Changing a minibinder against a bacterial mRNA interferase

The target was a bacterial mRNA interferase, a type of enzyme that cuts messenger RNA, and the binder was a helical miniprotein of 72 residues.

Target sequence: MKEQFDIWLVNLNPARGTEPGKIRPSVIIQTNLLNQVGHPSTLICPITSQISEDENILRVKVDQKETGLDQDSEILVDQIRALDNRRFLEKLGKISKEKALELQEKLKALMDF

Starting binder: SIREELEAAKTYAERIAAARRIGERRGLSDDEKAAYAATAILLDLEEAGFDDEFLERSIESIKAAGAIKRSQ

A model of the two together, with the target as the first chain:
């Protein structure tokens, strides 16, 4: 059961032959309206451990302790992807309510609605 | 096919227009057409598994979600 604001380990670039795929944590941004009807793809933002020093409208900081990630990280707000549901490997955790609200506001600002 | 229509579009603007035409033919509301167009530009169609059956299921699930939203 994938839900909005869950953090999942995902395969972003499936391997071909013996080459490994790129497996990364990502946060689900897709509305639960689509999740609950079994929409075949899921919208995500990838998560990186490369922390920026400055406030950035394209990043949301997330803490290791809150999320179950193996280190402090950042959500890459502008790198939205639609992934086939078969690419979702393992649920790692969920972002906090405060970070979910920040992420929503930054997504709205990016769309200039 | 849906996949062929989307693949023929070489720009984001053309992809959006193709997705909106597909949605119109399938009876999507304006909000649903916008959702399908967003999906169409975010999918990597060169990726295996994004065949016509997948794209049809996407339309049907967007319809179902839109119906739930309108019932609230």
């Amino acid at each position: 059961m994938k839900e909005q604001f869950d953090i999942w380990l995902v395969n972003l670039n499936p391997a071909r032959g013996t080459e490994p795929g790129k497996i990364r944590p990502s946060v689900i941004i897709q509305t639960n309206l689509l999740n609950q009807v079994g929409h075949p793809s899921t919208l995500i933002c990838p998560i990186t451990s490369q922390i920026s020093e400055d406030e950035n409208i394209l990043r949301v900081k997330v803490d290791q302790k809150e999320t179950g990630l193996d280190q402090d990280s950042e959500i890459l707000v502008d790198q939205i992807r639609a992934l086939d549901n078969r690419r979702f490997l393992e649920k790692l955790g969920k972002i906090s309510k405060e970070k979910a609200l920040e992420l929503q506001e930054k997504l709205k600002a990016l769309m200039d609605f | 096919s849906i996949r062929e229509e989307l693949e023929a579009a070489k720009t984001y603007a053309e992809r959006i227009a193709a997705a909106r035409r597909i949605g119109e033919r399938r009876g999507l509301s304006d909000d649903e057409k916008a959702a399908y167009a967003a999906t169409a530009i975010l999918l990597d169609l060169e990726e295996a598994g994004f065949d016509d059956e997948f794209l049809e299921r996407s339309i049907e699930s967007i319809k179902a979600a839109g119906a739930i939203k309108r019932s609230q």

The site combined a greasy helical patch (target L33, L34 and V37), a loop carrying H39 and P40, and a surface formed by S41, L43, I80, A82 and D84, with R87 nearby. The binder's fourth helix lay along the patch and loop, while its third helix and the loop after it covered the rest.

All structures and binding effects here came from a prediction model, not from laboratory measurement. Each variant was made from the best design so far, called the template, and compared with it.

The first variant changed E to R at position 47 and F to I at position 54, and was predicted to impair binding. Binder E47 had formed a salt bridge with target R87, and F54 had rested against target P40 and S41. The model could not place the variant reliably. Arginine probably turned attraction into repulsion, though losing the aromatic ring may also have mattered.

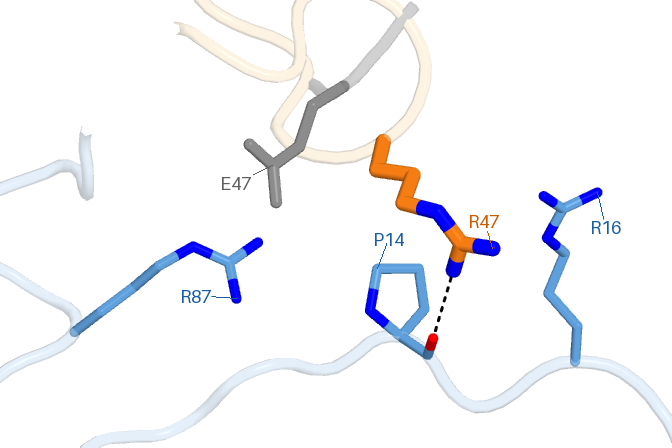
E to R at position 47 with target P14, R16 and R87, showing the old side chain in gray, the new one in orange and target residues in blue. Only one of the repeated predictions is pictured each time, with dashes for its possible hydrogen bonds; the text follows the consensus of the predictions, so the two can differ.

With E to K at position 47 and A to G at position 65, the binder was far less likely to bind, by the model. Its placement was again uncertain. Lysine could not replace an acid as a partner for target R87. Glycine removed the methyl group that had met target L33 and L34, and it also tends to loosen helices.

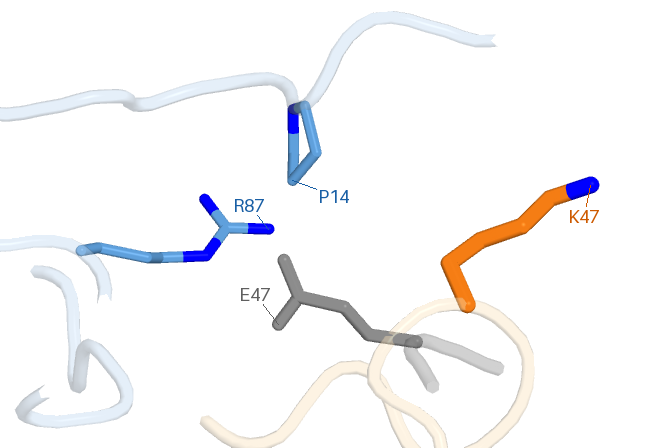
E to K at position 47, overlaid on the earlier pose, with target P14 and R87.

Next came L to M at position 42, S to Y at position 58 and A to W at position 65, which were predicted to impair binding severely. Binder L42 had touched target I80, S58 had grazed target H39 and P40, and A65 had faced the greasy patch. Two large rings replacing small side chains may have crowded the interface, but no dependable pose emerged to show it.

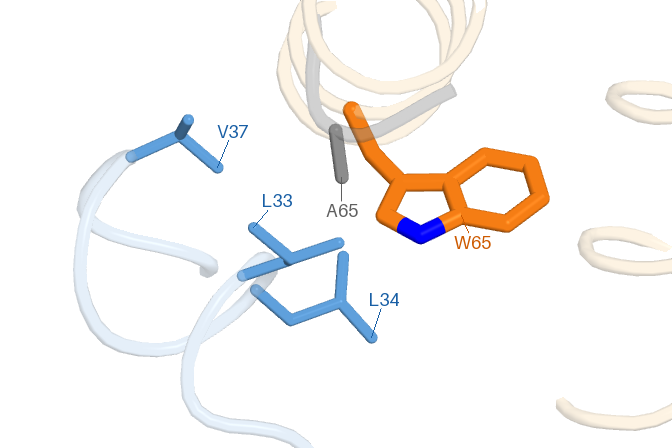
A to W at position 65 with target L33, L34 and V37.

Changing L to F at position 43 and E to Y at position 47 made binding less likely, by the model. Binder L43 had sat against target A82, where a rigid ring might fit less easily, and tyrosine had no negative charge to offer target R87. The binding geometry was left unresolved.

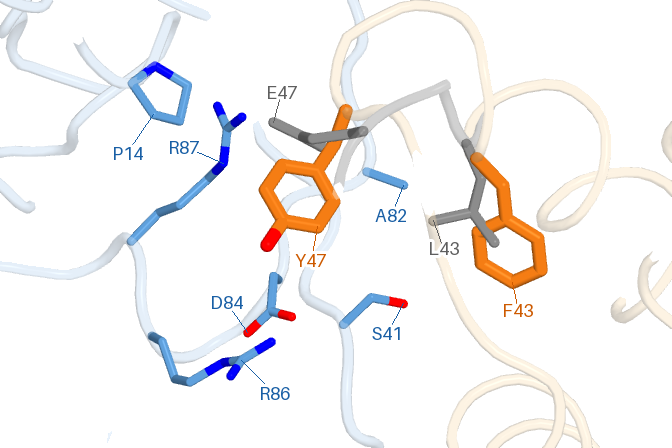
E to Y at position 47 and L to F at position 43, overlaid on the earlier pose, with target residues including A82, D84 and R87.

The pair I to Y at position 16 and L to Y at position 42 was predicted to improve binding, and became the template. Where binder L42 had leaned on target I80, Y42 spread across target L43, I80, R81 and A82, and its backbone hydrogen-bonded to that of A82. Binder Y16 only brushed target F113. Elsewhere, binder D44 reached target R16, and binder I62 met target L34 as A65 lost it. The broad ring at 42 looked like the main contributor, although it was not tested alone.

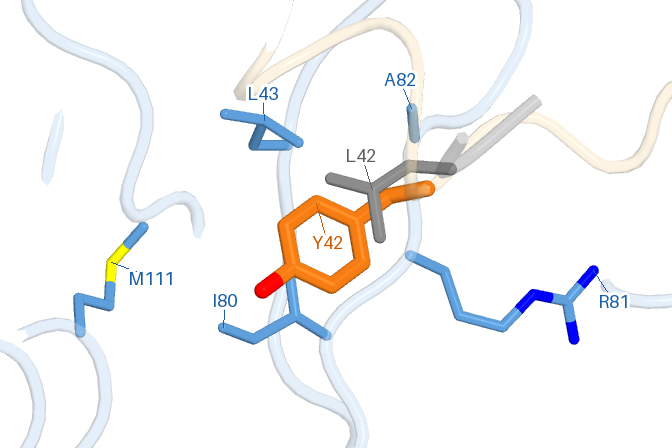
L to Y at position 42 with target L43, I80, R81, A82 and M111.

A variant with T to F at position 39 and Y to H at position 42 was much less likely to bind, by the model, which found no convincing way to seat it. Binder T39 and Y42 had both touched target L43. Histidine, smaller and more polar than tyrosine, probably covered this greasy surface poorly, and phenylalanine may have been too bulky beside it.

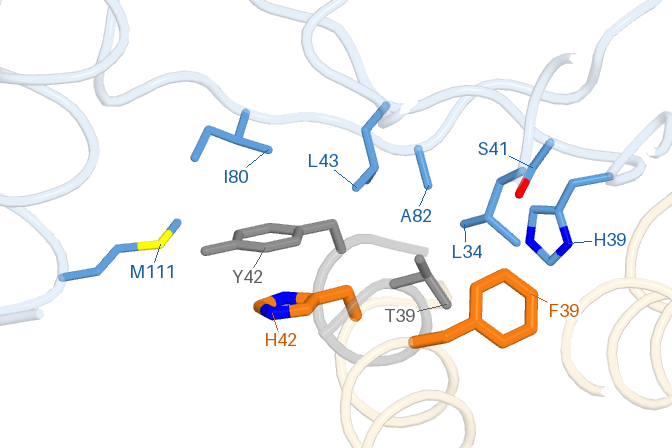
Y to H at position 42 and T to F at position 39 with target residues including H39, L43, I80 and A82.

Combining L to F at position 43, E to P at position 47 and A to G at position 65 was predicted to impair binding greatly. The original side chains had met target A82, R87, and L33 and V37, respectively. Proline gave up the salt bridge's charge and constrained the loop, while glycine left no side chain for the patch. Without a trustworthy pose, the effects could not be separated.

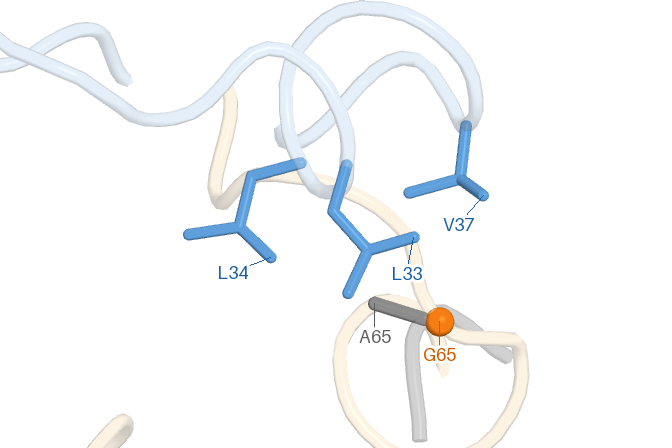
A to G at position 65, overlaid on the earlier pose, with target L33, L34 and V37.

The model judged a variant with Y to L at position 42 and L to F at position 43 far less likely to bind. It could not settle on an arrangement. Returning to leucine presumably surrendered the ring's wide coverage around target I80. Leucine had been workable in the starting design, however, so phenylalanine facing target A82 may have added to the damage.

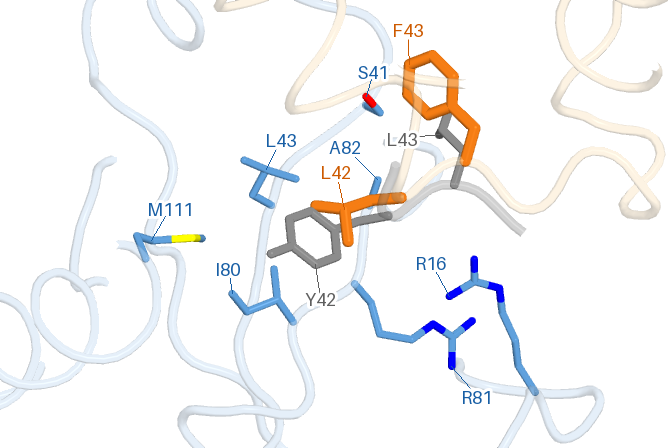
Y to L at position 42 and L to F at position 43 with target residues including L43, I80, R81 and A82.

Y to I at position 42, E to H at position 46 and F to T at position 54 were together predicted to impair binding sharply, leaving the pose in doubt. Binder E46 had made no consistent contact. The other changes swapped rings for short, branched side chains, which probably could not cover the target surfaces around I80 and P40 as fully.

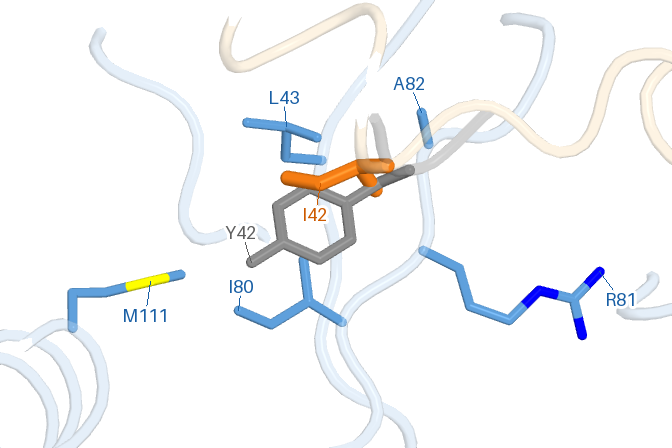
Y to I at position 42 with target L43, I80, R81, A82 and M111.

After I to V at position 62 and A to M at position 64, the binder was more likely to bind, by the model, and this became the template. Binder I62 had pressed against target L34 and H39, whereas the shorter valine only skimmed them. M64 touched target V37, as alanine had. Both changes kept the helix face nonpolar, but the contacts did not explain the gain.

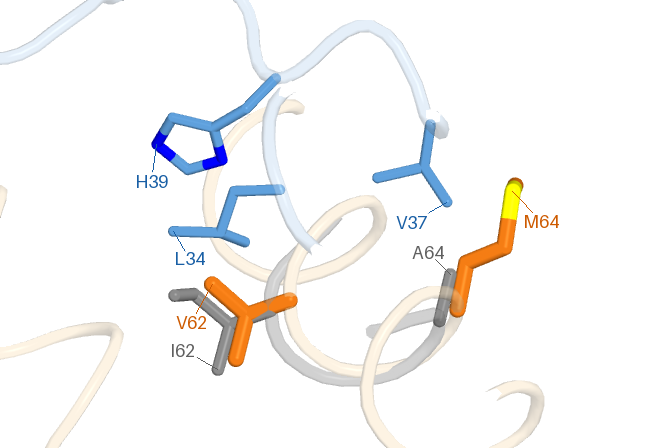
I to V at position 62 and A to M at position 64 with target L34, V37 and H39.

Another variant carried F to Q at position 50, S to L at position 58 and K to P at position 69. It was predicted to impair binding heavily. Binder Q50 kept little of the ring's contact with target D84, and P69, a helix breaker, lost lysine's contact with target L33. Binder L58 did fit more closely against target H39 and P40, and binder T39 gained a hydrogen bond to that histidine. However, T39 left target L43, binder F54 left target S41, and binder E47 sat near the like-charged target D84. The losses apparently outweighed the gains.

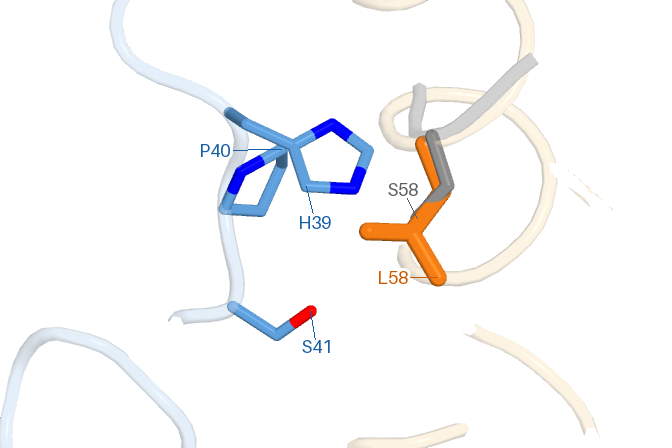
S to L at position 58 with target H39, P40 and S41.

Binding became far less likely, by the model, with Y to E at position 42, R to A at position 57 and A to V at position 65. No reliable pose was found. Binder R57 had only grazed target P40, whereas Y42 had covered a largely nonpolar surface that now included target M111. Burying an acid there was probably costly. Valine, facing the greasy patch, also suits a helix less well than alanine.

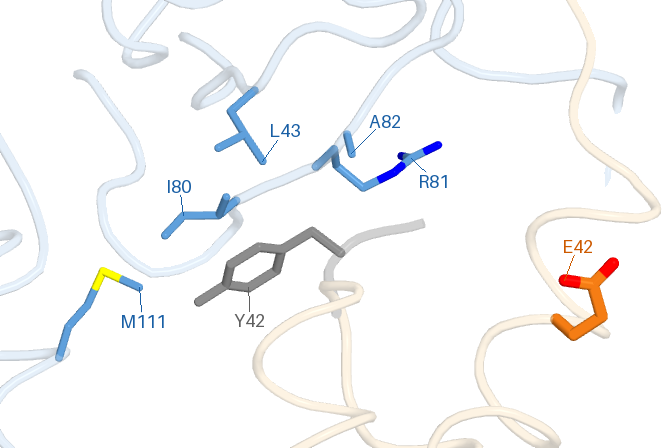
Y to E at position 42, overlaid on the earlier pose, with target L43, I80, R81, A82 and M111.

Introducing R to W at position 57 and S to F at position 58 was predicted to impair binding drastically. Both original residues had lightly touched target P40, and S58 also target H39. The new placement was uncertain, but there may have been too little room for two rings against this loop.

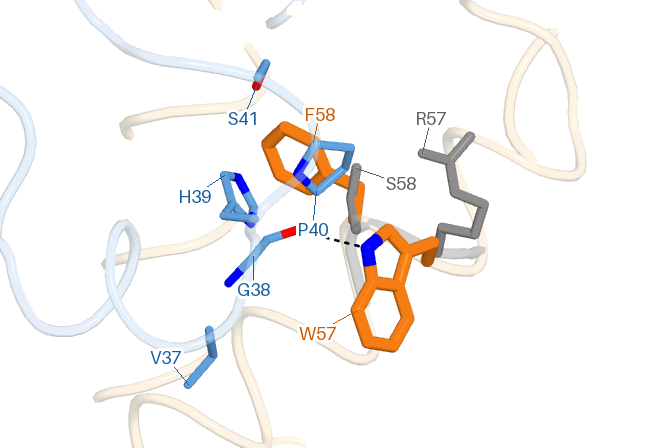
S to F at position 58 and R to W at position 57 with target V37, G38, H39, P40 and S41.

With E to Q at position 47, R to K at position 57 and Q to W at position 72, the design was much less likely to bind, by the model. Binder Q47 hydrogen-bonded to target R87 in place of the salt bridge. Binder K57 skimmed target P40 as arginine had, and W72 gained contact with target L33. Because glutamine resembles glutamate in shape, the lost charge seemed the likeliest cause, though it was not isolated.

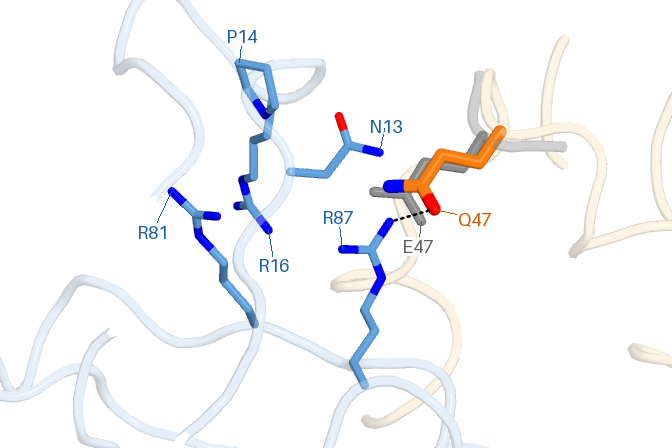
E to Q at position 47 with target N13, P14, R16, R81 and R87.

The combination of I to M at position 41, M to A at position 64 and A to Y at position 65 was predicted to improve binding, and became the template. Binder Y65 lay against target L33 and L34, where alanine had met L33 and V37. The restored A64 still touched target V37, and position 41 made no lasting contact before or after. Binder T39 also gained contact and a hydrogen bond with target H39. Tyrosine plausibly covered the leucines well. Bulk alone was no guarantee, since tryptophan here had been part of a much poorer variant.

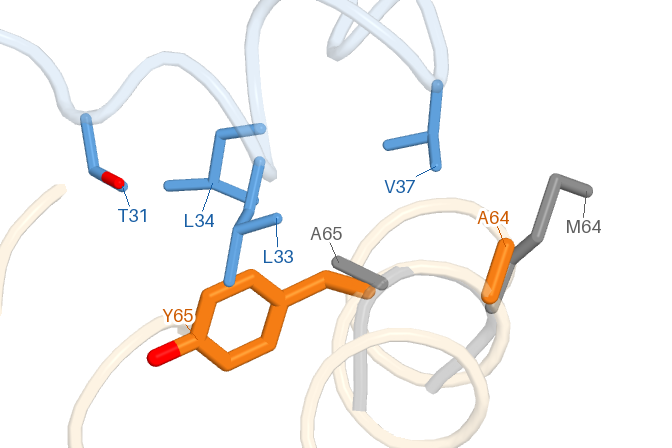
A to Y at position 65 and M to A at position 64 with target T31, L33, L34 and V37.

E to M at position 46, E to R at position 47 and Q to M at position 72 left the binder far less likely to bind, by the model, and without a credible pose. Binder E46 and Q72 had made little or no contact. E47 had bridged to target R87 despite lying near target D84. Arginine might have suited that acid, but the outcome suggested that pairing with R87 mattered more.

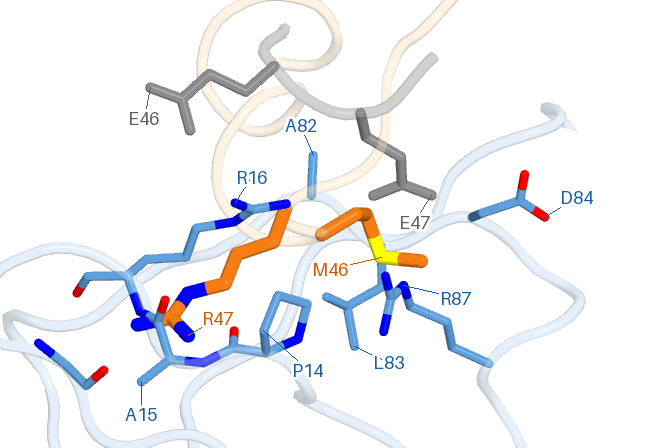
E to R at position 47 and E to M at position 46, overlaid on the earlier pose, with target residues including R16, D84 and R87.

Changing A to Y at position 38, S to Y at position 61 and A to Y at position 64 was predicted to impair binding strongly. Binder A38 had brushed target L43, S61 had hydrogen-bonded to target H39, and A64 had touched target V37. The model could not position the variant with confidence. The rings may have crowded these close approaches and displaced the hydrogen bond.

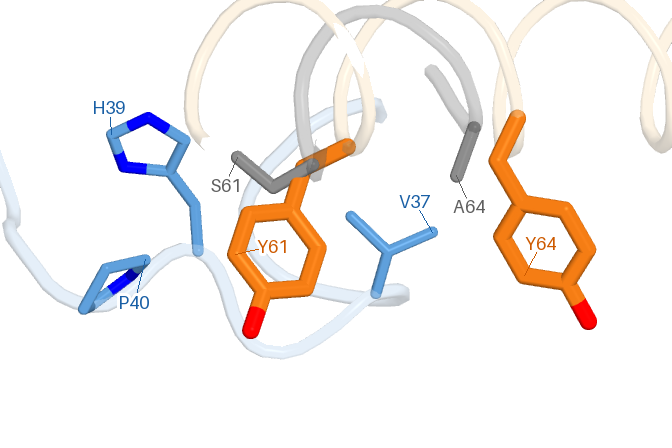
S to Y at position 61 and A to Y at position 64 with target V37, H39 and P40.

The best design overall kept Y16, M41, Y42, V62 and Y65 as its changes. By the model it was far more likely to bind than the starting binder, and its interface was predicted with confidence.

Final binder: SIREELEAAKTYAERYAAARRIGERRGLSDDEKAAYAATAMYLDLEEAGFDDEFLERSIESVKAYGAIKRSQ

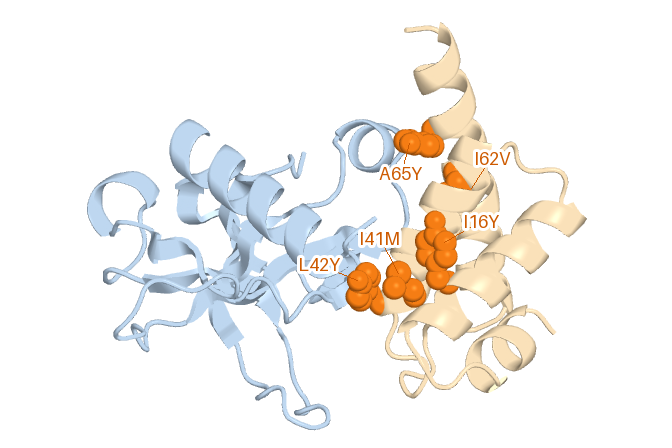
The final complex, with the target in pale blue, the binder in pale orange and side chains that differ from the start as orange spheres.

For this target, the predictions favored tyrosine at binder position 42, covering target L43, I80, R81, A82 and M111, with a backbone hydrogen bond to A82. They also favored an acid at binder 47 for target R87, as every variant that replaced it fared worse. Binder D44 formed another salt bridge, with target R16. The greasy patch took binder Y65, with K69 alongside and alanine or methionine at 64. Small hydroxyl side chains, binder T39 and S61, hydrogen-bonded to target H39, while binder L43, F50 and F54 covered target A82, D84 and P40, respectively.

The predictions argued against neutral or positive residues at binder 47, smaller or charged ones at 42, phenylalanine at 43, bulk at 58 and 61, and glycine or proline in the fourth helix. Since changes always came in groups, the patterns that recurred, especially at 42 and 47, carried the most weight.